A binder for this site on the urease accessory protein UreE from Cyanophyceae faces a mixed chemical problem. The surface is built largely from β-strands and sets valine and aromatic side chains beside arginines, a glutamine and an aspartate. Covering the nonpolar groups releases water, but their polar neighbours are costly to desolvate unless they are offered new partners.

The target sequence is: MVVLTRRLAPDSQAAVIGILPLTADERTRSRYRHDLPDGSVVFLQLPRGTVLQDGDLLQADDGQQLRVSAKPEPVLTVTAATPLALMLATYHLGNRHVPLEVTDHYLRLAPDSVLQAMLVEQLQVQVKEEMAPFCPQAGAYQHHAHTHDDHRHDHHHHH

The starting design is a 72-residue minibinder: GLPLTPEGKAALKAFLELSEESKAEVLEDLAEAMAMLQEEAREGKITQEQAARYGMEFFMFLVKRAKRREAQ

In silico complex, binder last:
Amino acid sequence: MVVLTRRLAPDSQAAVIGILPLTADERTRSRYRHDLPDGSVVFLQLPRGTVLQDGDLLQADDGQQLRVSAKPEPVLTVTAATPLALMLATYHLGNRHVPLEVTDHYLRLAPDSVLQAMLVEQLQVQVKEEMAPFCPQAGAYQHHAHTHDDHRHDHHHHH
Amino acid sequence: GLPLTPEGKAALKAFLELSEESKAEVLEDLAEAMAMLQEEAREGKITQEQAARYGMEFFMFLVKRAKRREAQ
């Protein structure tokens, strides 16, 4: 068992013992158990409220390191014919407090049939259901991560 | 509870030597981990035997870290 107690910035020269693929939601869990592909178990024991990013390094007390990767997960990928249409979609989704990945070429959000219908029918944007890395903007993480992480486990109560 | 190996017995002895503050911190972190492990076992992601083993290994880690901090 490896217990990871520190988060470090990405370093392409770091010697890692493996890759830890995590979804966006899993990257918000600073205290959690994961399985590695080799069947070994890792525990995250990071400071509460730590949010992991794609490429981050995790370090154990003995100096062993893992690299975090954004695990492909179900998403809606939004594209539009014009930058203005994409900006308007961003505005409407932001008003609904949706965790949203924003780029100059696409948006991404978790699957939601109501939002998908609104995007396609009202905003004339293209929506594709696909498996892809999902990296929502940090502000959306703060609302979701704080509430969800504290209440996802039977014993996770504030002390 | 957890199966007691020679390593588990040594960890329990070391735990009992900790300050009351360190004991409380170890127990709080262990309780959080055990609740997560039991939830995973109820969901079928791990067995009850695996949950017990992972809990013991995490306890040993917590005690080792607490002993190191008290020695500094």

All structures and binding effects described here are computed rather than measured. At the outset, helix 2 of the binder pairs D29, E32 and E40 with target arginines, while helix 3 lays Y54, F58 and F61 across a patch that includes target M1, V3, V41 and F43. Each design is made from the running best, initially this starting sequence, and compared with it.

E57Y, set against the running best, gives weaker predicted binding. The original glutamate on helix 3 rests against target M1. The tyrosine keeps that contact and adds a hydrogen bond to the M1 backbone, so the contacts do not explain the loss. The glutamate stays.

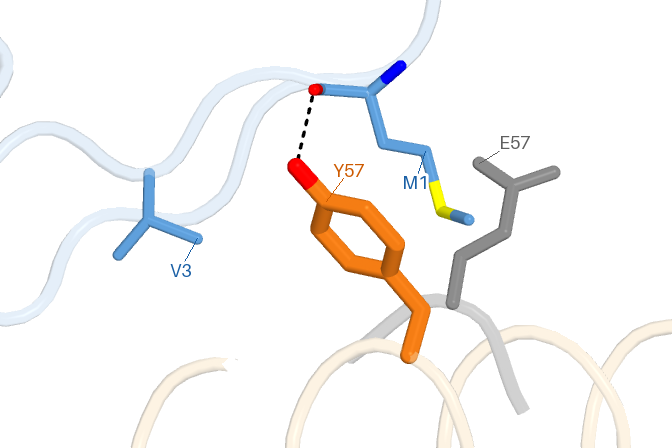
E57Y beside target M1 and V3, with the old side chain in gray, the new one in orange and target residues in blue. Throughout, dashed lines are the polar contacts of just the one model drawn; the text follows the consensus of the predictions, so the two can differ.

The variant combining M36I, E40M and E57R is predicted to bind far worse. Before these edits, binder M36 lies against target Y32, R33 and F43, E40 forms a salt bridge with target R33, and E57 touches target M1. Afterwards the binder cannot be placed reliably. Removing two acids and adding a base plausibly suits an arginine-rich site poorly, but no single edit can be blamed, and none is kept.

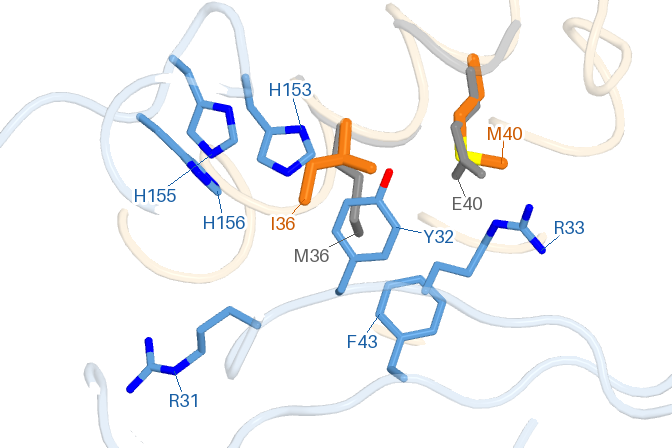
M36I and E40M laid onto the earlier pose, near target R31, Y32, R33 and F43.

L62F is expected to weaken binding. The leucine on helix 3 has no stable target contact, whereas the phenylalanine reaches target Q45. Binder I46 and F58 also gain contacts, but Y54 loses its packing against target M1, R33 and V41. The larger ring may be accommodated at the expense of that tyrosine, and the edit is set aside.

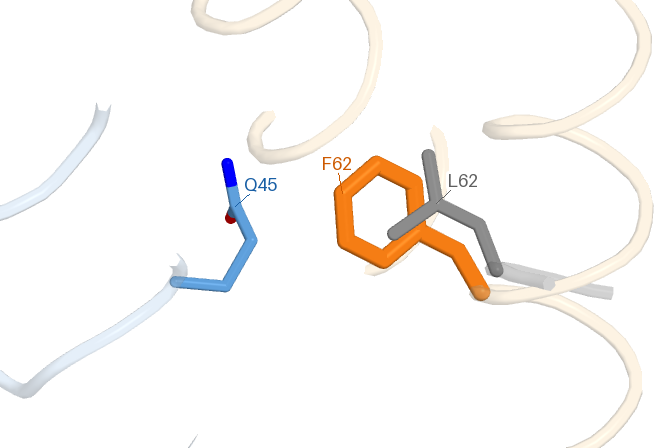
L62F beside target Q45.

What R68E does, in essence, is leave predicted binding as it was. The arginine on helix 3 forms a salt bridge with target D61, and the glutamate finds no lasting partner. Since even charge reversal is tolerated, this pair probably contributes little, as is common where water competes for both charges. The running best keeps R68.

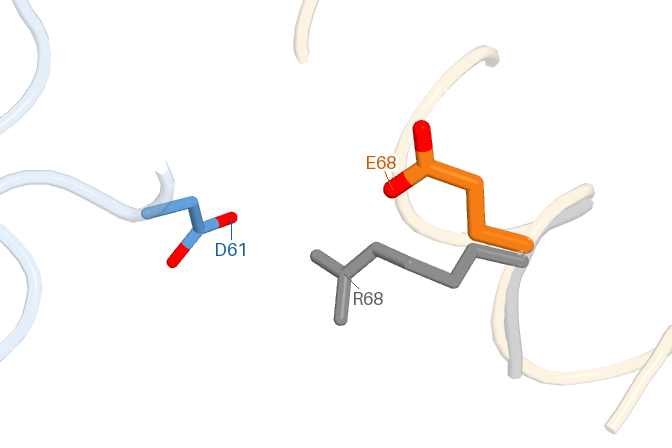
R68E beside target D61.

With M36N, E57Y and F58M in place, modelled binding is stronger than for the running best. On helix 2, N36 exchanges the broad packing of methionine for hydrogen bonds to target Y32 and the backbone of target R31, while still resting on Y32. On helix 3, Y57 bonds to the backbone of target M1 and extends its packing from M1 to V3 and F43. Binder M58 retains only target F43, giving up V3 and Q45, and binder L37 slips away from F43.

Because E57Y alone is unfavourable, one reading is that the flexible methionine makes room for the tyrosine, although the gain could equally come from the asparagine. All three edits are carried forward.

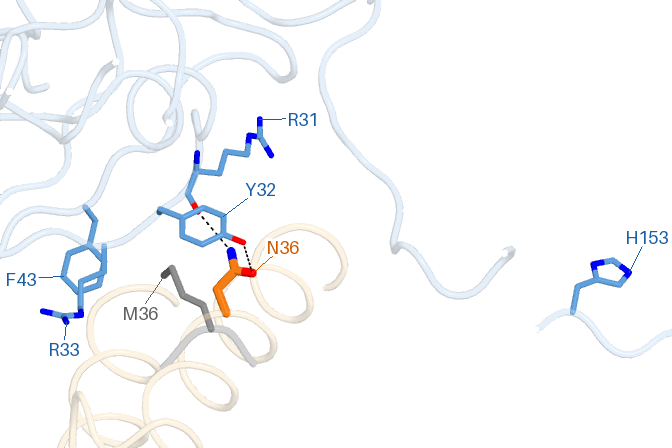
M36N among target R31, Y32, R33 and F43.

L37F, compared with the running best, yields stronger computed binding. The leucine on helix 2 only grazes target R33 and F43, while the phenylalanine settles against both. A larger, flat side chain suits an aromatic ring and the face of an arginine, and it probably fills space that leucine leaves open. F37 joins the running best.

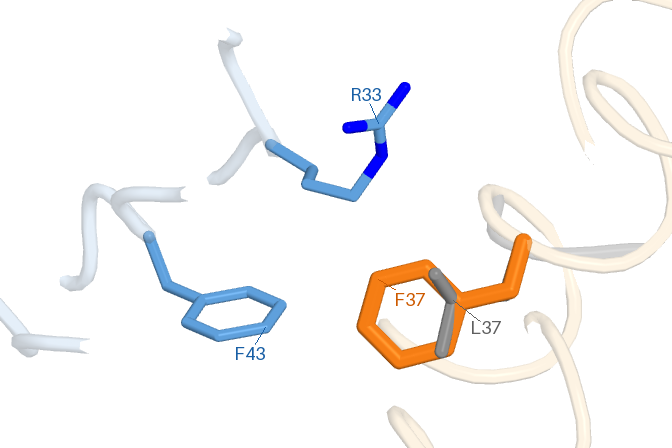
L37F beside target R33 and F43.

The variant carrying E40S, Y54Q and M58L binds far worse in the prediction. The edits remove the acid paired with target R33, the ring spanning target M1, R33, V41 and F43, and the methionine lying on F43. No dependable complex emerges. Losing charge pairing and aromatic surface together is a likely cause, though the effects cannot be separated, and the design is dropped.

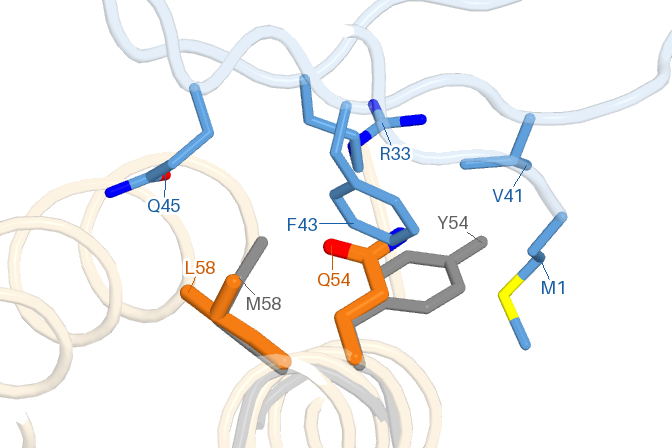
Y54Q and M58L laid onto the earlier pose, with target M1, R33, V41, F43 and Q45.

A33Y is expected to leave binding about as it is. The alanine on helix 2 makes no persistent contact, whereas the tyrosine lies against target R31, Y32 and Q45 and forms hydrogen bonds to Q45 and the backbone of target L44. Binder D29 gains a hydrogen bond to target Q45 and M58 reaches target V3, but E32 loses its salt bridge to target R31. That loss, or the cost of burying polar groups, may cancel the gains. The alanine is retained.

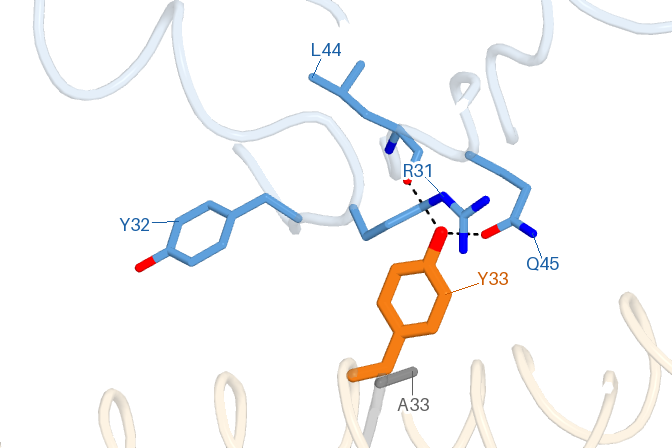
A33Y among target R31, Y32, L44 and Q45.

The effect of E40D is to reduce predicted binding. Both acids form a salt bridge from helix 2 to target R33, and binder M58 even gains contact with target Q45. Aspartate is shorter by one methylene group, so it may reach the arginine with poorer geometry, although the contacts themselves show no deficit. E40 stays.

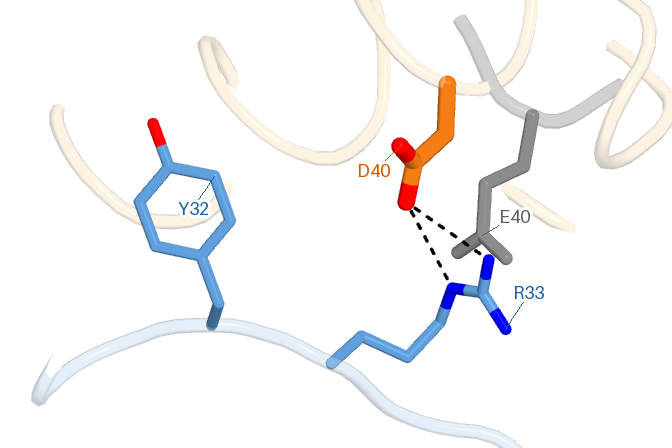
E40D beside target Y32 and R33.

With F61N in place, computed binding is about the same as for the running best. The phenylalanine on helix 3 covers target V3 and T5. The asparagine touches only V3, while binder M58 picks up target Q45. Tolerance of a small polar residue suggests that this ring adds little, but the edit offers no advantage and is not adopted.

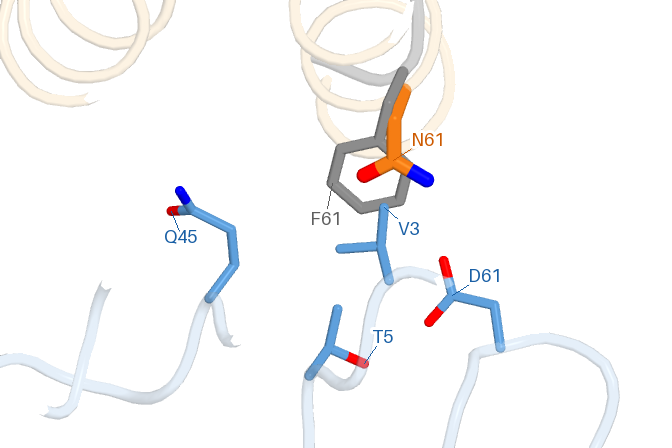
F61N with target V3, T5, Q45 and D61.

E40M, Y54D and Y57L together, against the running best, give far weaker predicted binding. Binder M40 lies on target Y32 and R33 without pairing the charge, and D54 takes over the salt bridge to R33. The aspartate still touches target F43 but loses M1 and V41. Binder L57 keeps only its packing on target M1, without the backbone hydrogen bond. A relocated salt bridge apparently cannot make up for these combined losses, and the edits are discarded.

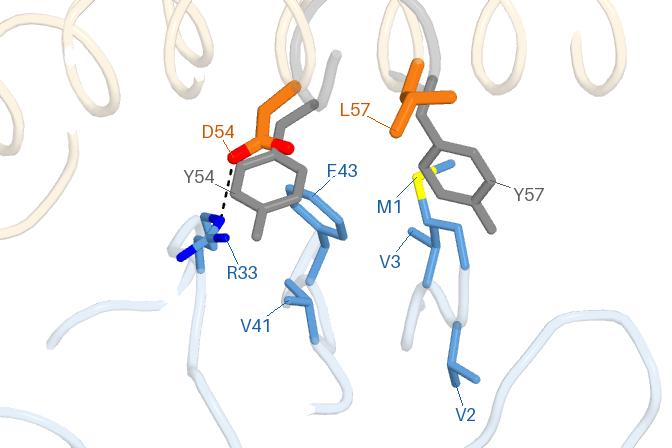
Y54D and Y57L with target M1, V3, R33, V41 and F43.

The F37R, I46L and M58E variant is modelled as binding far worse. In the running best, F37 and M58 both lie on target F43, and the loop residue I46 brushes target R33. The variant docks differently, with R37 on target P72, L46 on target P21 and E58 on target M131. Placing charges on a nonpolar patch, one of them a cation beside target R33, probably disfavours the original arrangement. The running best is unchanged.

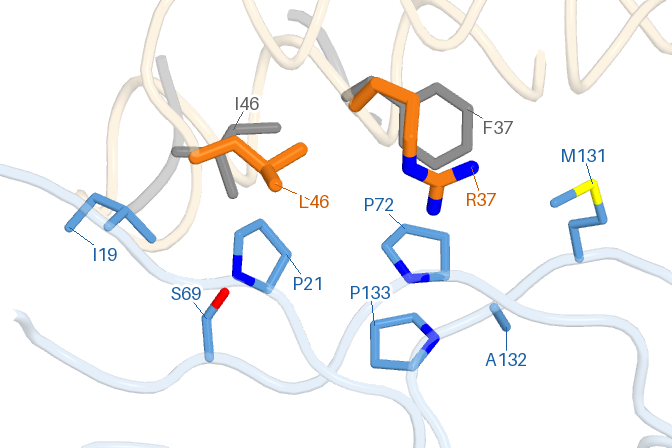
F37R and I46L near target P21, P72 and M131, with the old binder laid onto the new pose.

E32K is expected to weaken binding greatly. The glutamate on helix 2 bridges target R31 and R48, and with lysine there the binder has no well-defined position. The likely reason is electrostatic, since an acid shared by two arginines becomes a charge that repels both. Unlike the reversal at binder position 68, this one is not tolerated, and E32 remains.

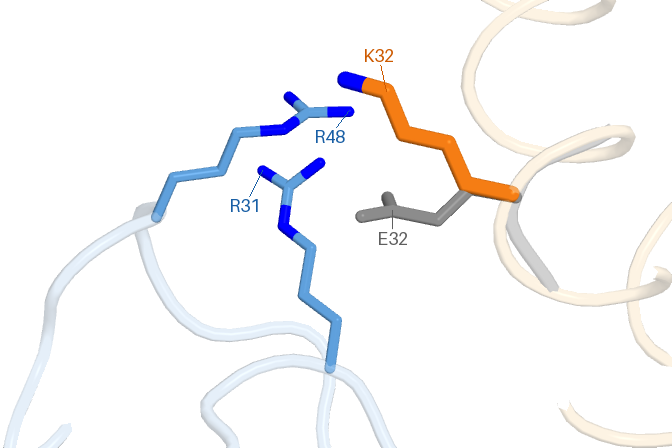
E32K laid onto the earlier pose, beside target R31 and R48.

What L62F does on the present running best is strengthen predicted binding. The leucine scarcely reaches target Q45, whereas the phenylalanine packs against it, as binder M58 now does too. In the starting design the same edit costs binder Y54 much of its packing, but here no such loss appears. The intervening edits at positions 36, 37, 57 and 58 seem to let the ring fit without disturbing the rest. F62 is carried forward.

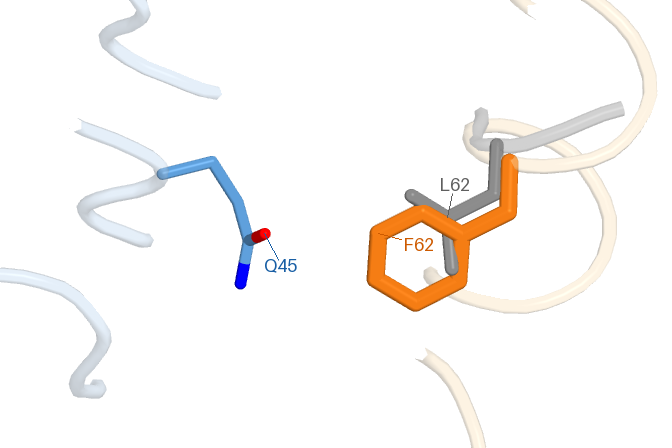
L62F next to target Q45.

With E40Y in place, modelled binding is far weaker than for the running best. The carboxylate that pairs with target R33 is gone, and no reliable binding mode is found. Tyrosine can stack on arginine in principle, but here a bulky neutral ring appears to be no substitute for the acid. The edit is not kept.

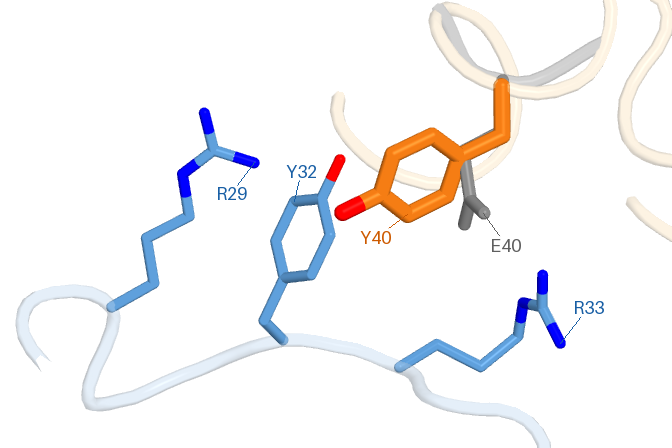
E40Y laid onto the earlier pose, near target R29, Y32 and R33.

F37Y, E43A and Y54N, taken together against the running best, give far weaker computed binding. Binder E43 on helix 2 has no regular target contact, while F37 and Y54 both cover target R33 and F43. The variant cannot be positioned with confidence. Adding a hydroxyl to one ring and replacing the other with a small amide may leave this region too polar and poorly filled, though no edit is isolated. All three are dropped.

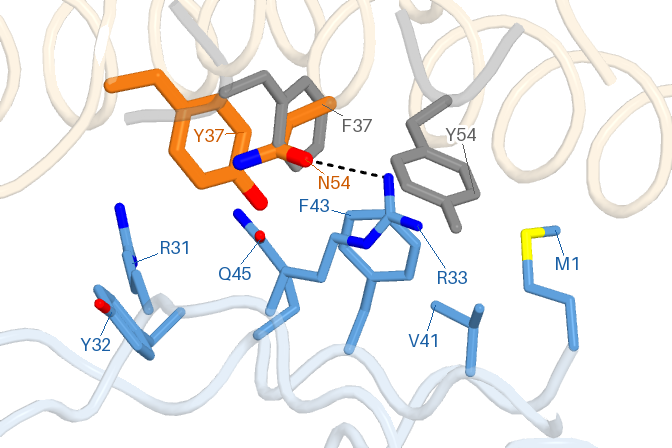
Y54N and F37Y with target M1, R33, V41 and F43.

The variant with F37L, E49A and Y57L is predicted to bind far worse. Binder L37 once more only skims target R33 and F43. Binder L57 keeps its packing on target M1 but loses V3, F43 and the backbone hydrogen bond, and Y54 also parts from M1. Position 49 on helix 3 has no lasting contact in either form, which points to the two lost rings as the likelier cause. None of the edits is retained.

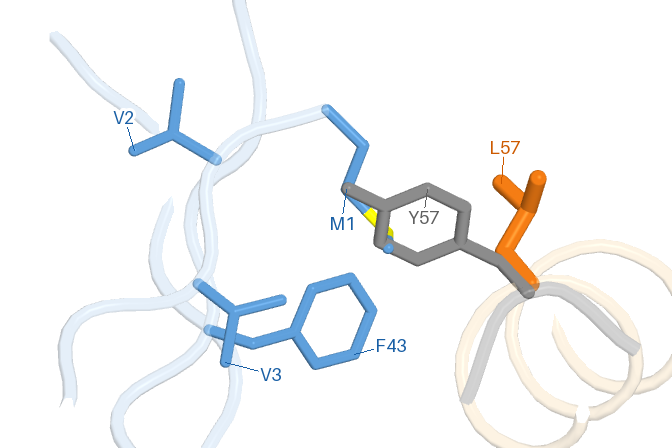
Y57L beside target M1, V2, V3 and F43.

E40P is expected to weaken binding severely. The acid facing target R33 is again removed, and no convincing complex results. Proline also lacks the backbone amide hydrogen on which a helix relies, so distortion of helix 2 may compound the missing charge. The glutamate is kept.

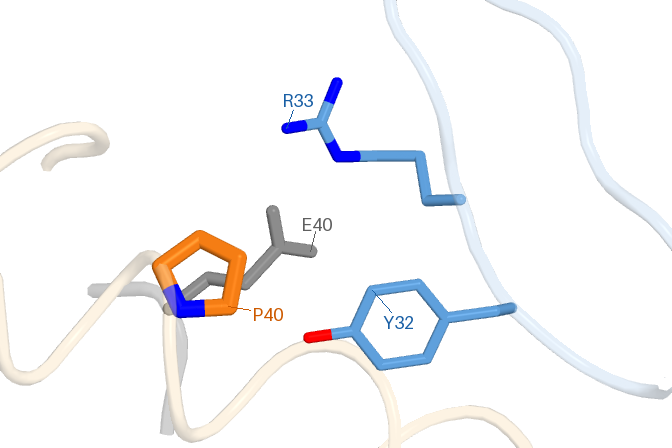
E40P laid onto the earlier pose, beside target Y32 and R33.

The joint effect of F37I, M58F and R68Y is to reduce predicted binding sharply. Beforehand, binder F37 lies on target R33 and F43, M58 lies on target F43 and Q45, and R68 pairs with target D61. The variant has no trustworthy placement. A β-branched isoleucine may fail to fill the space of the ring, and F58 may crowd binder Y57 and F62. The earlier tolerance of R68E makes position 68 a less likely cause, without excluding it. These edits are set aside.

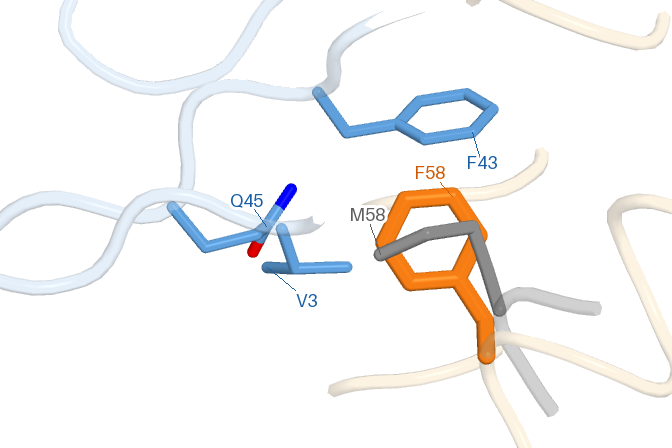
M58F with target V3, F43 and Q45.

The best design overall carries M36N, L37F, E57Y, F58M and L62F. It is predicted to bind far better than the starting design, with a confidently modelled interface.

Its sequence is: GLPLTPEGKAALKAFLELSEESKAEVLEDLAEAMANFQEEAREGKITQEQAARYGMYMFMFFVKRAKRREAQ

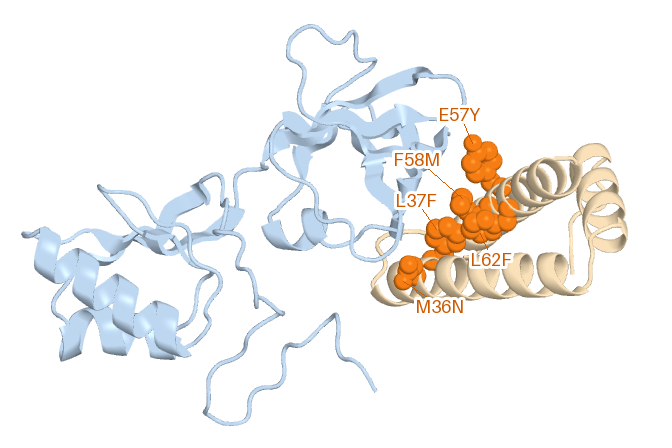
The whole final complex, with the target in pale blue, the binder in pale orange and side chains that differ from the start as orange spheres.

The predictions favour a binder that meets this target's arginines with acids on helix 2. Binder E32 pairs with target R31 and R48, and E40 pairs with target R33, where even aspartate serves less well. Binder D29 also pairs with target R31, though its contribution is untested. Beside these charges, the predictions favour aromatic cover for target F43 and its neighbours: phenylalanine at binder position 37 and, on the evidence of combined edits, tyrosines at 54 and 57. Binder Y57 is favoured in the company of an asparagine at 36, which bonds to the target backbone, and a flexible methionine at 58. Phenylalanine at 62, against target Q45, likewise depends on context and helps only in the remodelled interface.

The changes to avoid, by the same predictions, are a positive charge at binder position 32, replacement of E40, and combinations that shrink the central rings or put charges on the nonpolar patch. Binder positions 33, 61 and 68 each tolerate the single substitution examined. An added contact is therefore not in itself a predicted gain on this surface, and it appears most useful when the arginine pairings and the packing around target F43 stay intact.